# Nanobody variants against a Bacteroidota START-like domain-containing protein

Target sequence: MRRKIELEYIFSSSVKVLFSRLSTPAGLSEWFADDVFQKGNQFIFIWNGSEQPATLVELKSNAVVRFRWDDAEEEDEYFEFNIHVEPLTGDVALIITDFADEDEVNDTIELWNKQMDILHRNLGA

Starting nanobody, numbered sequentially along the chain: QLQLVESGGGLVQAGGSMRLSCAASRNIIFSSTGWHRQAPGKQRELVAKIFLEDIYYADSVKGRFTISRDNTKNTVYLQMNSLKVEDTAVYYCAALNYFTHKKYWGQGTQVTVSS

Co-folded model of the target and the binder:
Amino acid sequence: MRRKIELEYIFSSSVKVLFSRLSTPAGLSEWFADDVFQKGNQFIFIWNGSEQPATLVELKSNAVVRFRWDDAEEEDEYFEFNIHVEPLTGDVALIITDFADEDEVNDTIELWNKQMDILHRNLGA
Amino acid sequence: QLQLVESGGGLVQAGGSMRLSCAASRNIIFSSTGWHRQAPGKQRELVAKIFLEDIYYADSVKGRFTISRDNTKNTVYLQMNSLKVEDTAVYYCAALNYFTHKKYWGQGTQVTVSS
């Protein structure tokens, strides 16, 4: 069983704009995958010319986007974007949940950090 | 699907050098790529990998092996210098997408170091 990872990233953008980058094919294709298509609740992510289908398993407007890879070995594994607003500062926090093998955790975090840099630049933050 | 093909293995004297190549059938810019080896009767072990700007080497090969990647040719190289008999193994090229958790393996290439 893979280890659960939770990562936090701070944005200066609005919640609505951030949510659109996390929840739509057009938004996700700007930072997360090379290209993204949607058929109902199925999102097809493309990396390195390969299609990787995932199912959108939870969606809460301006708050939660949760995906499960269609070929996931464990039904309780997923990746998730969760948006919170810090009450004291008004900062928009994005909490990312993922699962990774223990020997892959550090590199998985590095990839998320790299892709979050792309998202920050995309949002002008 | 991504396919990996190793080349460059063979027989070499201890103290010698050898260069392995791994050609990928598709773009590998966002993949962790590297080399594993499996000696007879042992488990496969990570030898070297390159991911983004980071490079890892196993302690047993540091200073002797160098990994590099040519993104324009979708190829990863392992330069092996000062070879020892204990470096004898089948060397496997591997690639990993850390978002999808998909691993891809080459067929392996035999490296034999004679005393």

All structures and binding effects described here are computed, not measured.

## Thr100 to Val

Binder Thr100, in CDR3, rests against target Trp47, Gln52 and Trp69. What happens if it becomes Val?

Predicted binding is essentially unchanged, so Thr stays. Valine has a similar shape and meets the same residues, suggesting that the hydroxyl is dispensable.

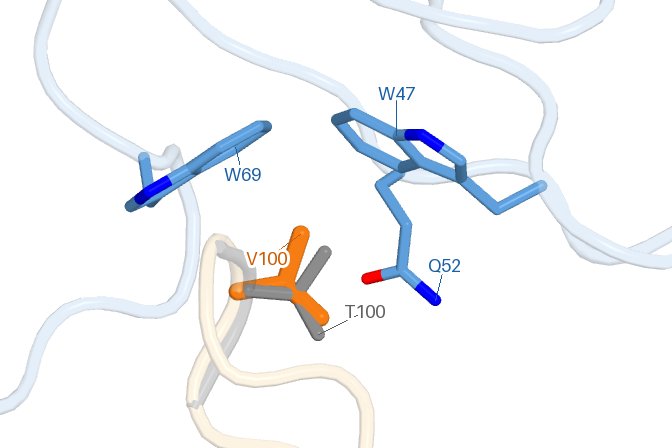
Binder Thr100 (gray) to Val (orange), with target Trp47, Gln52 and Trp69 in blue. In every panel, a dashed line is a polar contact in that particular model; the text follows the consensus of the predictions, so the two can differ.

## Leu96 to Val

What does shortening CDR3's Leu96, which touches target Glu104, to Val do?

The mutant ranks better and becomes the best design so far. Val96 still touches Glu104, while binder Arg26 gains a hydrogen bond to the target's Glu51 backbone and binder His101 settles against target Asp98 and Thr108. The smaller, branched side chain may let the loops seat better.

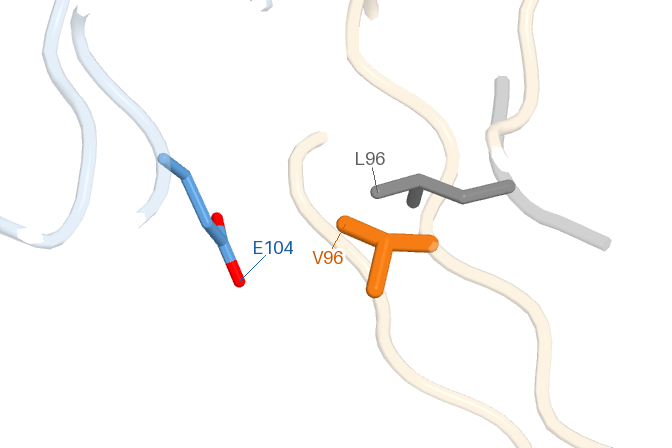
Leu96 to Val, beside target Glu104.

## Lys49 to Asn and His101 to Glu

Lys49, in CDR2, forms a salt bridge with target Asp107. His101, in CDR3, hydrogen-bonds to target Arg2, Asp98 and Phe99. What if they become Asn and Glu, respectively?

Predicted binding is greatly reduced, and both changes are dropped. The mutant cannot be placed reliably on the target. Losing the salt bridge and putting an acid beside Asp98 could each contribute.

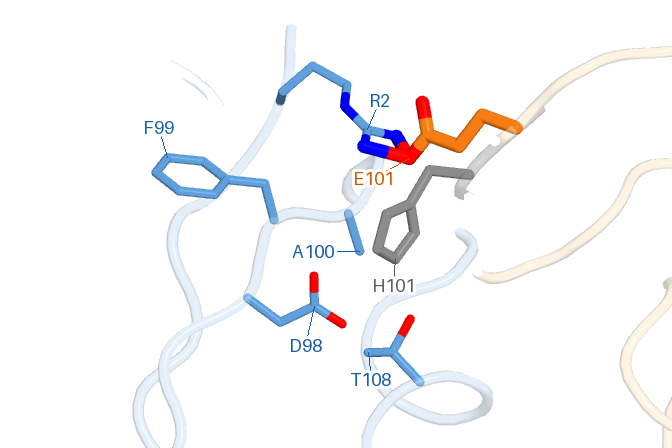
His101 to Glu, with target Arg2, Asp98, Phe99 and Thr108.

## Phe51 to Pro

Phe51, in CDR2, lies against target Asp107. How does Pro compare?

It ranks about the same, and Phe stays. Proline only grazes Asp107, but new contacts elsewhere, including binder Leu52 with target Leu111, may offset those lost.

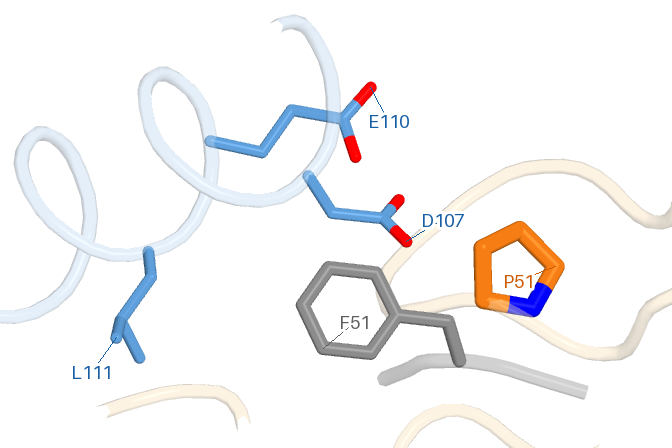
Phe51 to Pro, with target Asp107, Glu110 and Leu111.

## Glu53 to Trp and His101 to Asn

Glu53, in CDR2, just reaches target Lys114, while binder His101 bonds to target Arg2, Asp98 and Phe99. What follows from Trp at 53 and Asn at 101?

This mutant is expected to be a much weaker binder and is set aside. Trp53 leans on Lys114, and Asn101 bonds to target Arg2 and Glu77 but leaves Asp98 and Phe99. The nanobody also moves, and either change could be responsible.

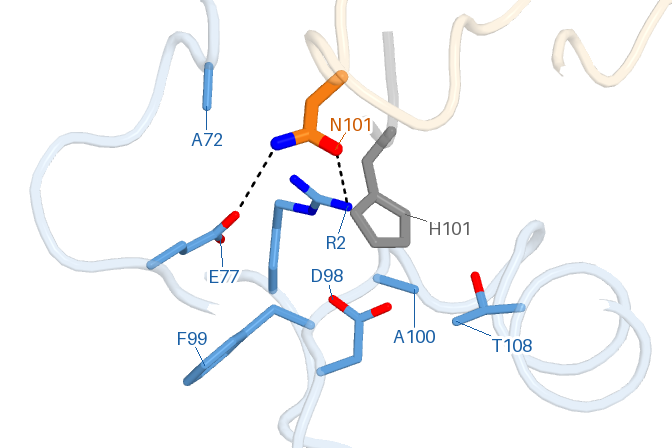
His101 to Asn, with target Arg2, Glu77, Asp98 and Phe99.

## Arg26 to Lys and Glu53 to Arg

Arg26, in CDR1, bonds to the target's Glu51 backbone, and binder Glu53 brushes target Lys114. How do Lys26 and Arg53 fare together?

They rank far worse, and neither is kept. Lys26 loses the hydrogen bond, and Arg53 finds no lasting partner. Repulsion between Arg53 and Lys114 is plausible, though this pair cannot establish it.

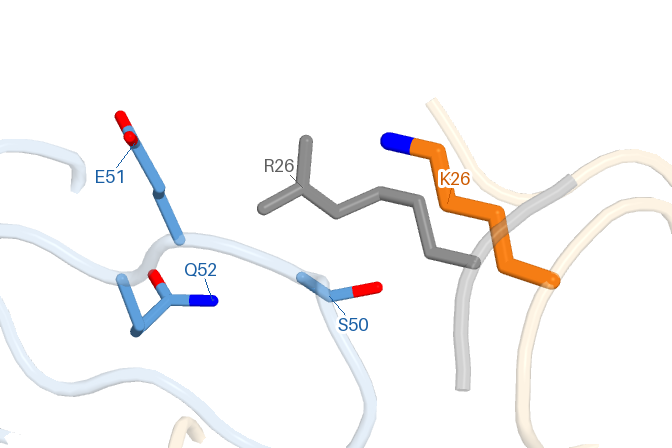
Arg26 to Lys, with target Ser50, Glu51 and Gln52.

## Arg26 to Ser

What if binder Arg26, with its bond to target Glu51, changes alone to Ser?

The predicted effect is neutral, so Arg remains. Serine also loses the bond, which points to Glu53 to Arg as the likelier problem in the previous mutant.

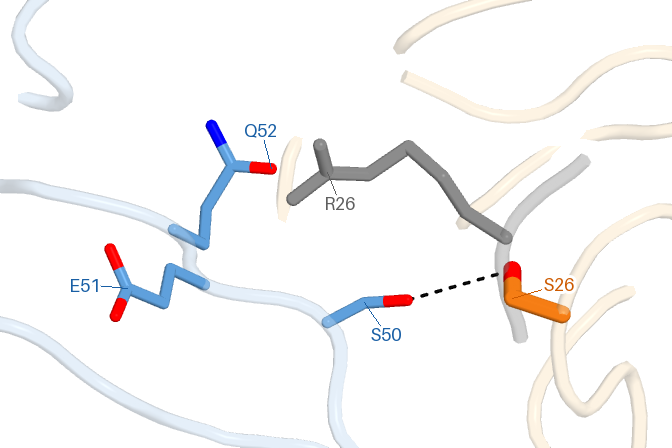
Arg26 to Ser, with target Ser50, Glu51 and Gln52.

## Ile29 to Ser

Ile29, in CDR1, makes glancing contact with target Asn48. What does a small, polar Ser do here?

Predicted binding holds about level, and the change is not adopted. Serine also just skims Asn48, so there was probably little contact to lose.

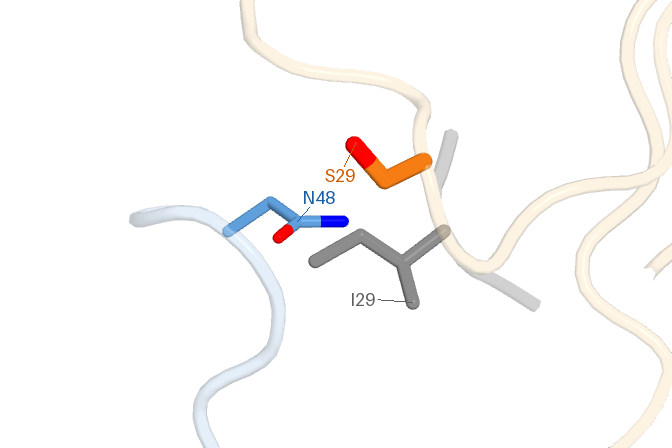
Ile29 to Ser, beside target Asn48.

## Phe99 to Tyr

The binder's Phe99, in CDR3, sits among target Phe32, Trp47, Leu111, Trp112 and Gln115, with its backbone bonded to target Trp69. How does Tyr perform?

The mutant ranks about equally, so Phe stays. Tyrosine keeps these contacts and adds a hydrogen bond to Gln115, which may only repay the cost of taking its hydroxyl out of water.

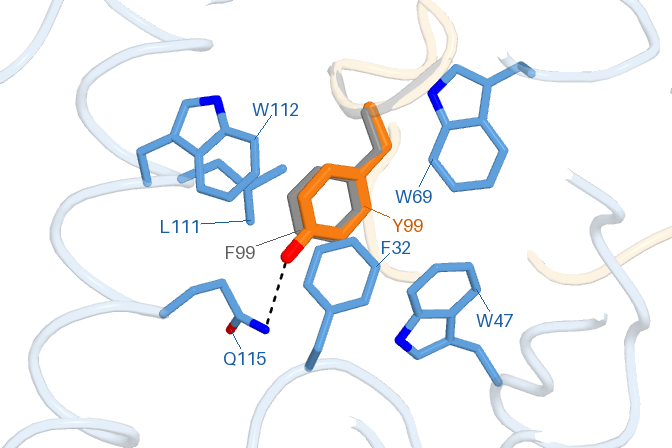
Binder Phe99 to Tyr, with target Phe32, Trp47, Trp112 and Gln115.

## Phe99 to Ile

And if Ile replaces binder Phe99 in that largely hydrophobic pocket?

Predicted binding is again little changed, and Ile is not kept. It touches target Trp47, Trp69 and Leu111 and retains the backbone bond. The pocket apparently does not require an aromatic ring.

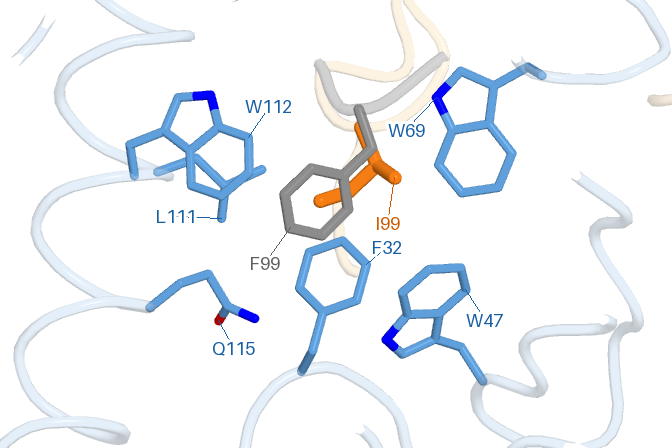
Binder Phe99 to Ile, with target Trp47, Trp69 and Leu111.

## Arg26 to Lys and His101 to Glu

Binder Arg26 bonds to target Glu51, and binder His101 to target Arg2, Asp98 and Phe99. What results from pairing Lys26 with Glu101?

The predicted effect is strongly negative, and both are discarded. No dependable bound arrangement emerges. Every mutant altering His101 has fared badly, suggesting that its bonds matter, although each carried a second change.

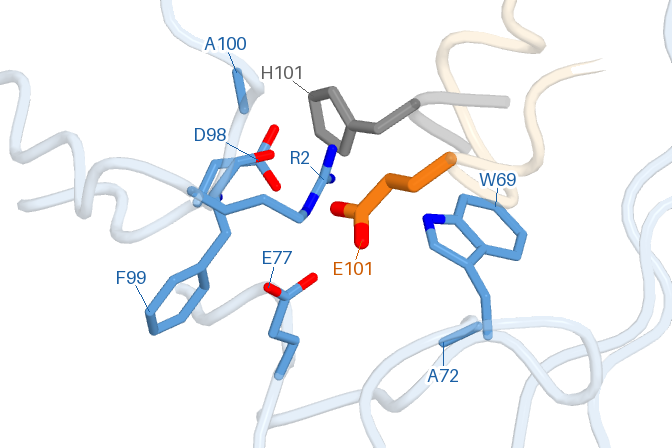
His101 to Glu, with target Arg2, Glu77, Asp98 and Phe99.

## Ile29 to Phe and Phe99 to Met

Binder Ile29 grazes target Asn48, while binder Phe99 fills the pocket beside target Trp47. What if they become Phe and Met, respectively?

This mutant is expected to be a stronger binder and is now the best design so far. Phe29 reaches Trp47, while Met99 trades that contact for one with target Trp69 and keeps the rest of the pocket. Together they may cover the hydrophobic surface better, but neither can be credited alone.

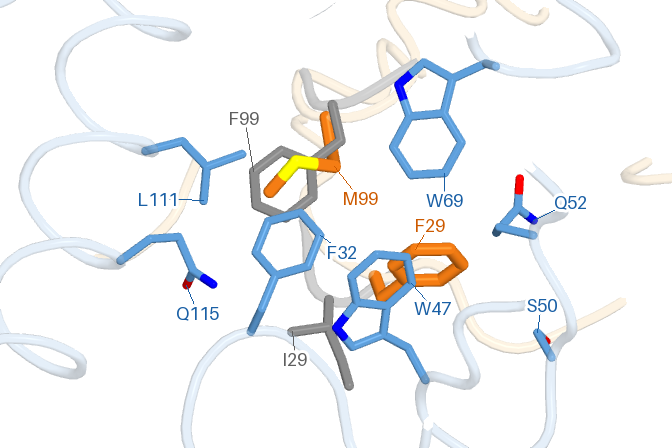
Binder Ile29 to Phe and Phe99 to Met, with target Phe32, Trp47, Trp69 and Leu111.

## Asp54 to Arg

Asp54, in CDR2, lies near the similarly negative target Glu110. What does reversing its charge with Arg do?

The ranking hardly moves, and Asp stays. Arg54 forms salt bridges with target Asp107 and Glu110, but competition from water may leave little net gain.

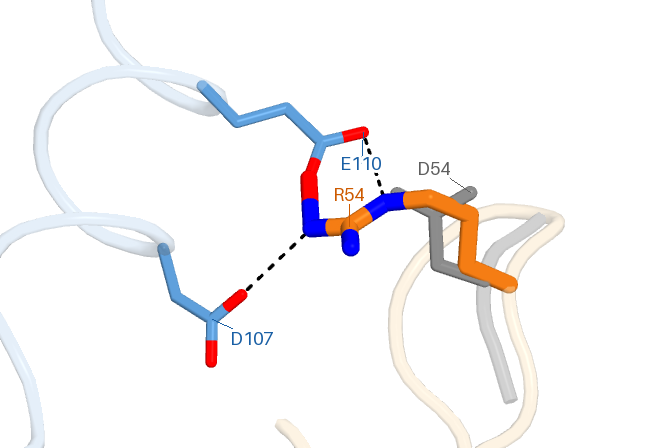
Asp54 to Arg, with target Asp107 and Glu110.

## Phe51 to Met

Binder Phe51 still rests on target Asp107. How does a flexible Met compare?

It ranks far worse, so Phe is retained. Met51 touches target Asp107 and Leu111, but the nanobody repositions and loses contacts, including binder Tyr98 with target Glu104. Since Pro was tolerated in an earlier design, this movement is a likelier cause than the missing ring.

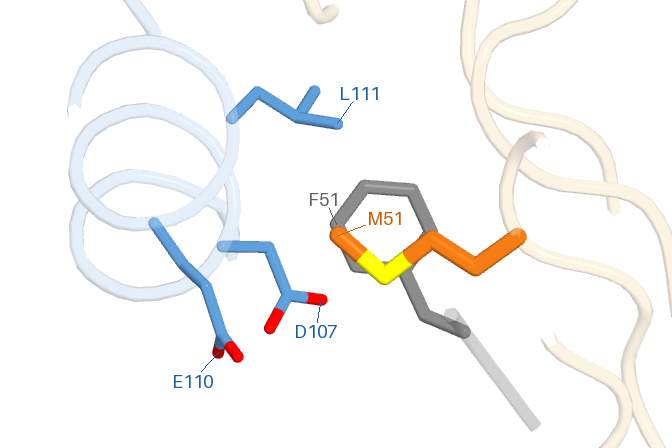
Phe51 to Met, with target Asp107, Glu110 and Leu111.

## Asn97 to Val

Asn97, in CDR3, has no consistent partner on the target. What happens with Val?

Predicted binding is improved, making this the best design so far. Val97 only brushes target Gln52, too little to explain the result. The effect may be indirect: binder Ser31 and Phe51 gain contact with target Leu111, although binder Phe30 loses it.

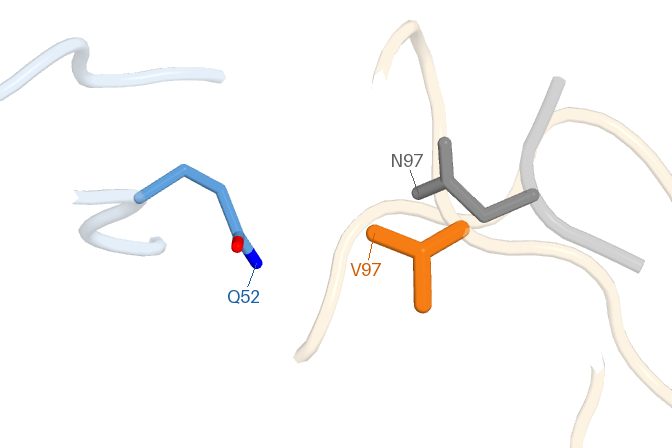
Asn97 to Val, beside target Gln52.

## Val97 to Tyr

What if binder Val97, in light contact with target Gln52, grows to Tyr?

Predicted binding is sharply reduced, and Val stays. Tyr97 makes no persistent contact, and binder Thr100 loses its backbone bond to target Arg2. The bulky ring may distort CDR3.

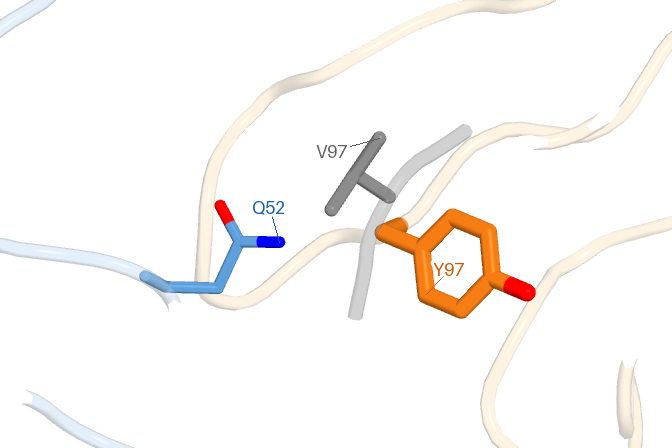
Val97 to Tyr, beside target Gln52.

## What this target wants from a binder

The best design overall combines Ile29 to Phe, Leu96 to Val, Asn97 to Val and Phe99 to Met. It ranks far better than the start, and its interface is predicted with confidence.

Final sequence: QLQLVESGGGLVQAGGSMRLSCAASRNIFFSSTGWHRQAPGKQRELVAKIFLEDIYYADSVKGRFTISRDNTKNTVYLQMNSLKVEDTAVYYCAAVVYMTHKKYWGQGTQVTVSS

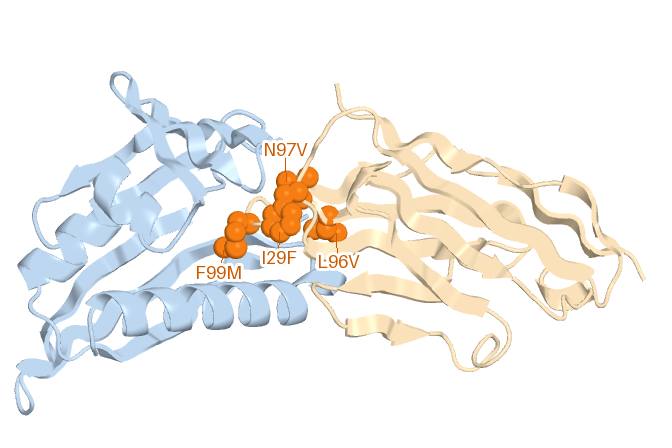
The final complex, with the target pale blue, the binder pale orange and side chains that differ from the start as orange spheres.

The predictions favor hydrophobic cover for the target surface around Trp47, Leu111 and Trp112, supplied by binder Phe29, Tyr98 and Met99, with Phe51 and Leu52 also meeting Leu111. Binder position 99 accepts several largely nonpolar side chains, 100 takes Thr or Val, and compact Val is preferred at 96 and 97.

Around this core, they favor keeping partners for the target's acids: binder Lys49 for Asp107, Lys103 for Asp103 and Glu104, and His101 for Asp98, though none was changed alone. Extra polar bonds from binder positions 54 and 99 bring no clear predicted gain. The changes to avoid are Met at 51 and Tyr at 97 and, less certainly because they came in pairs, replacements of binder Lys49, Glu53 or His101.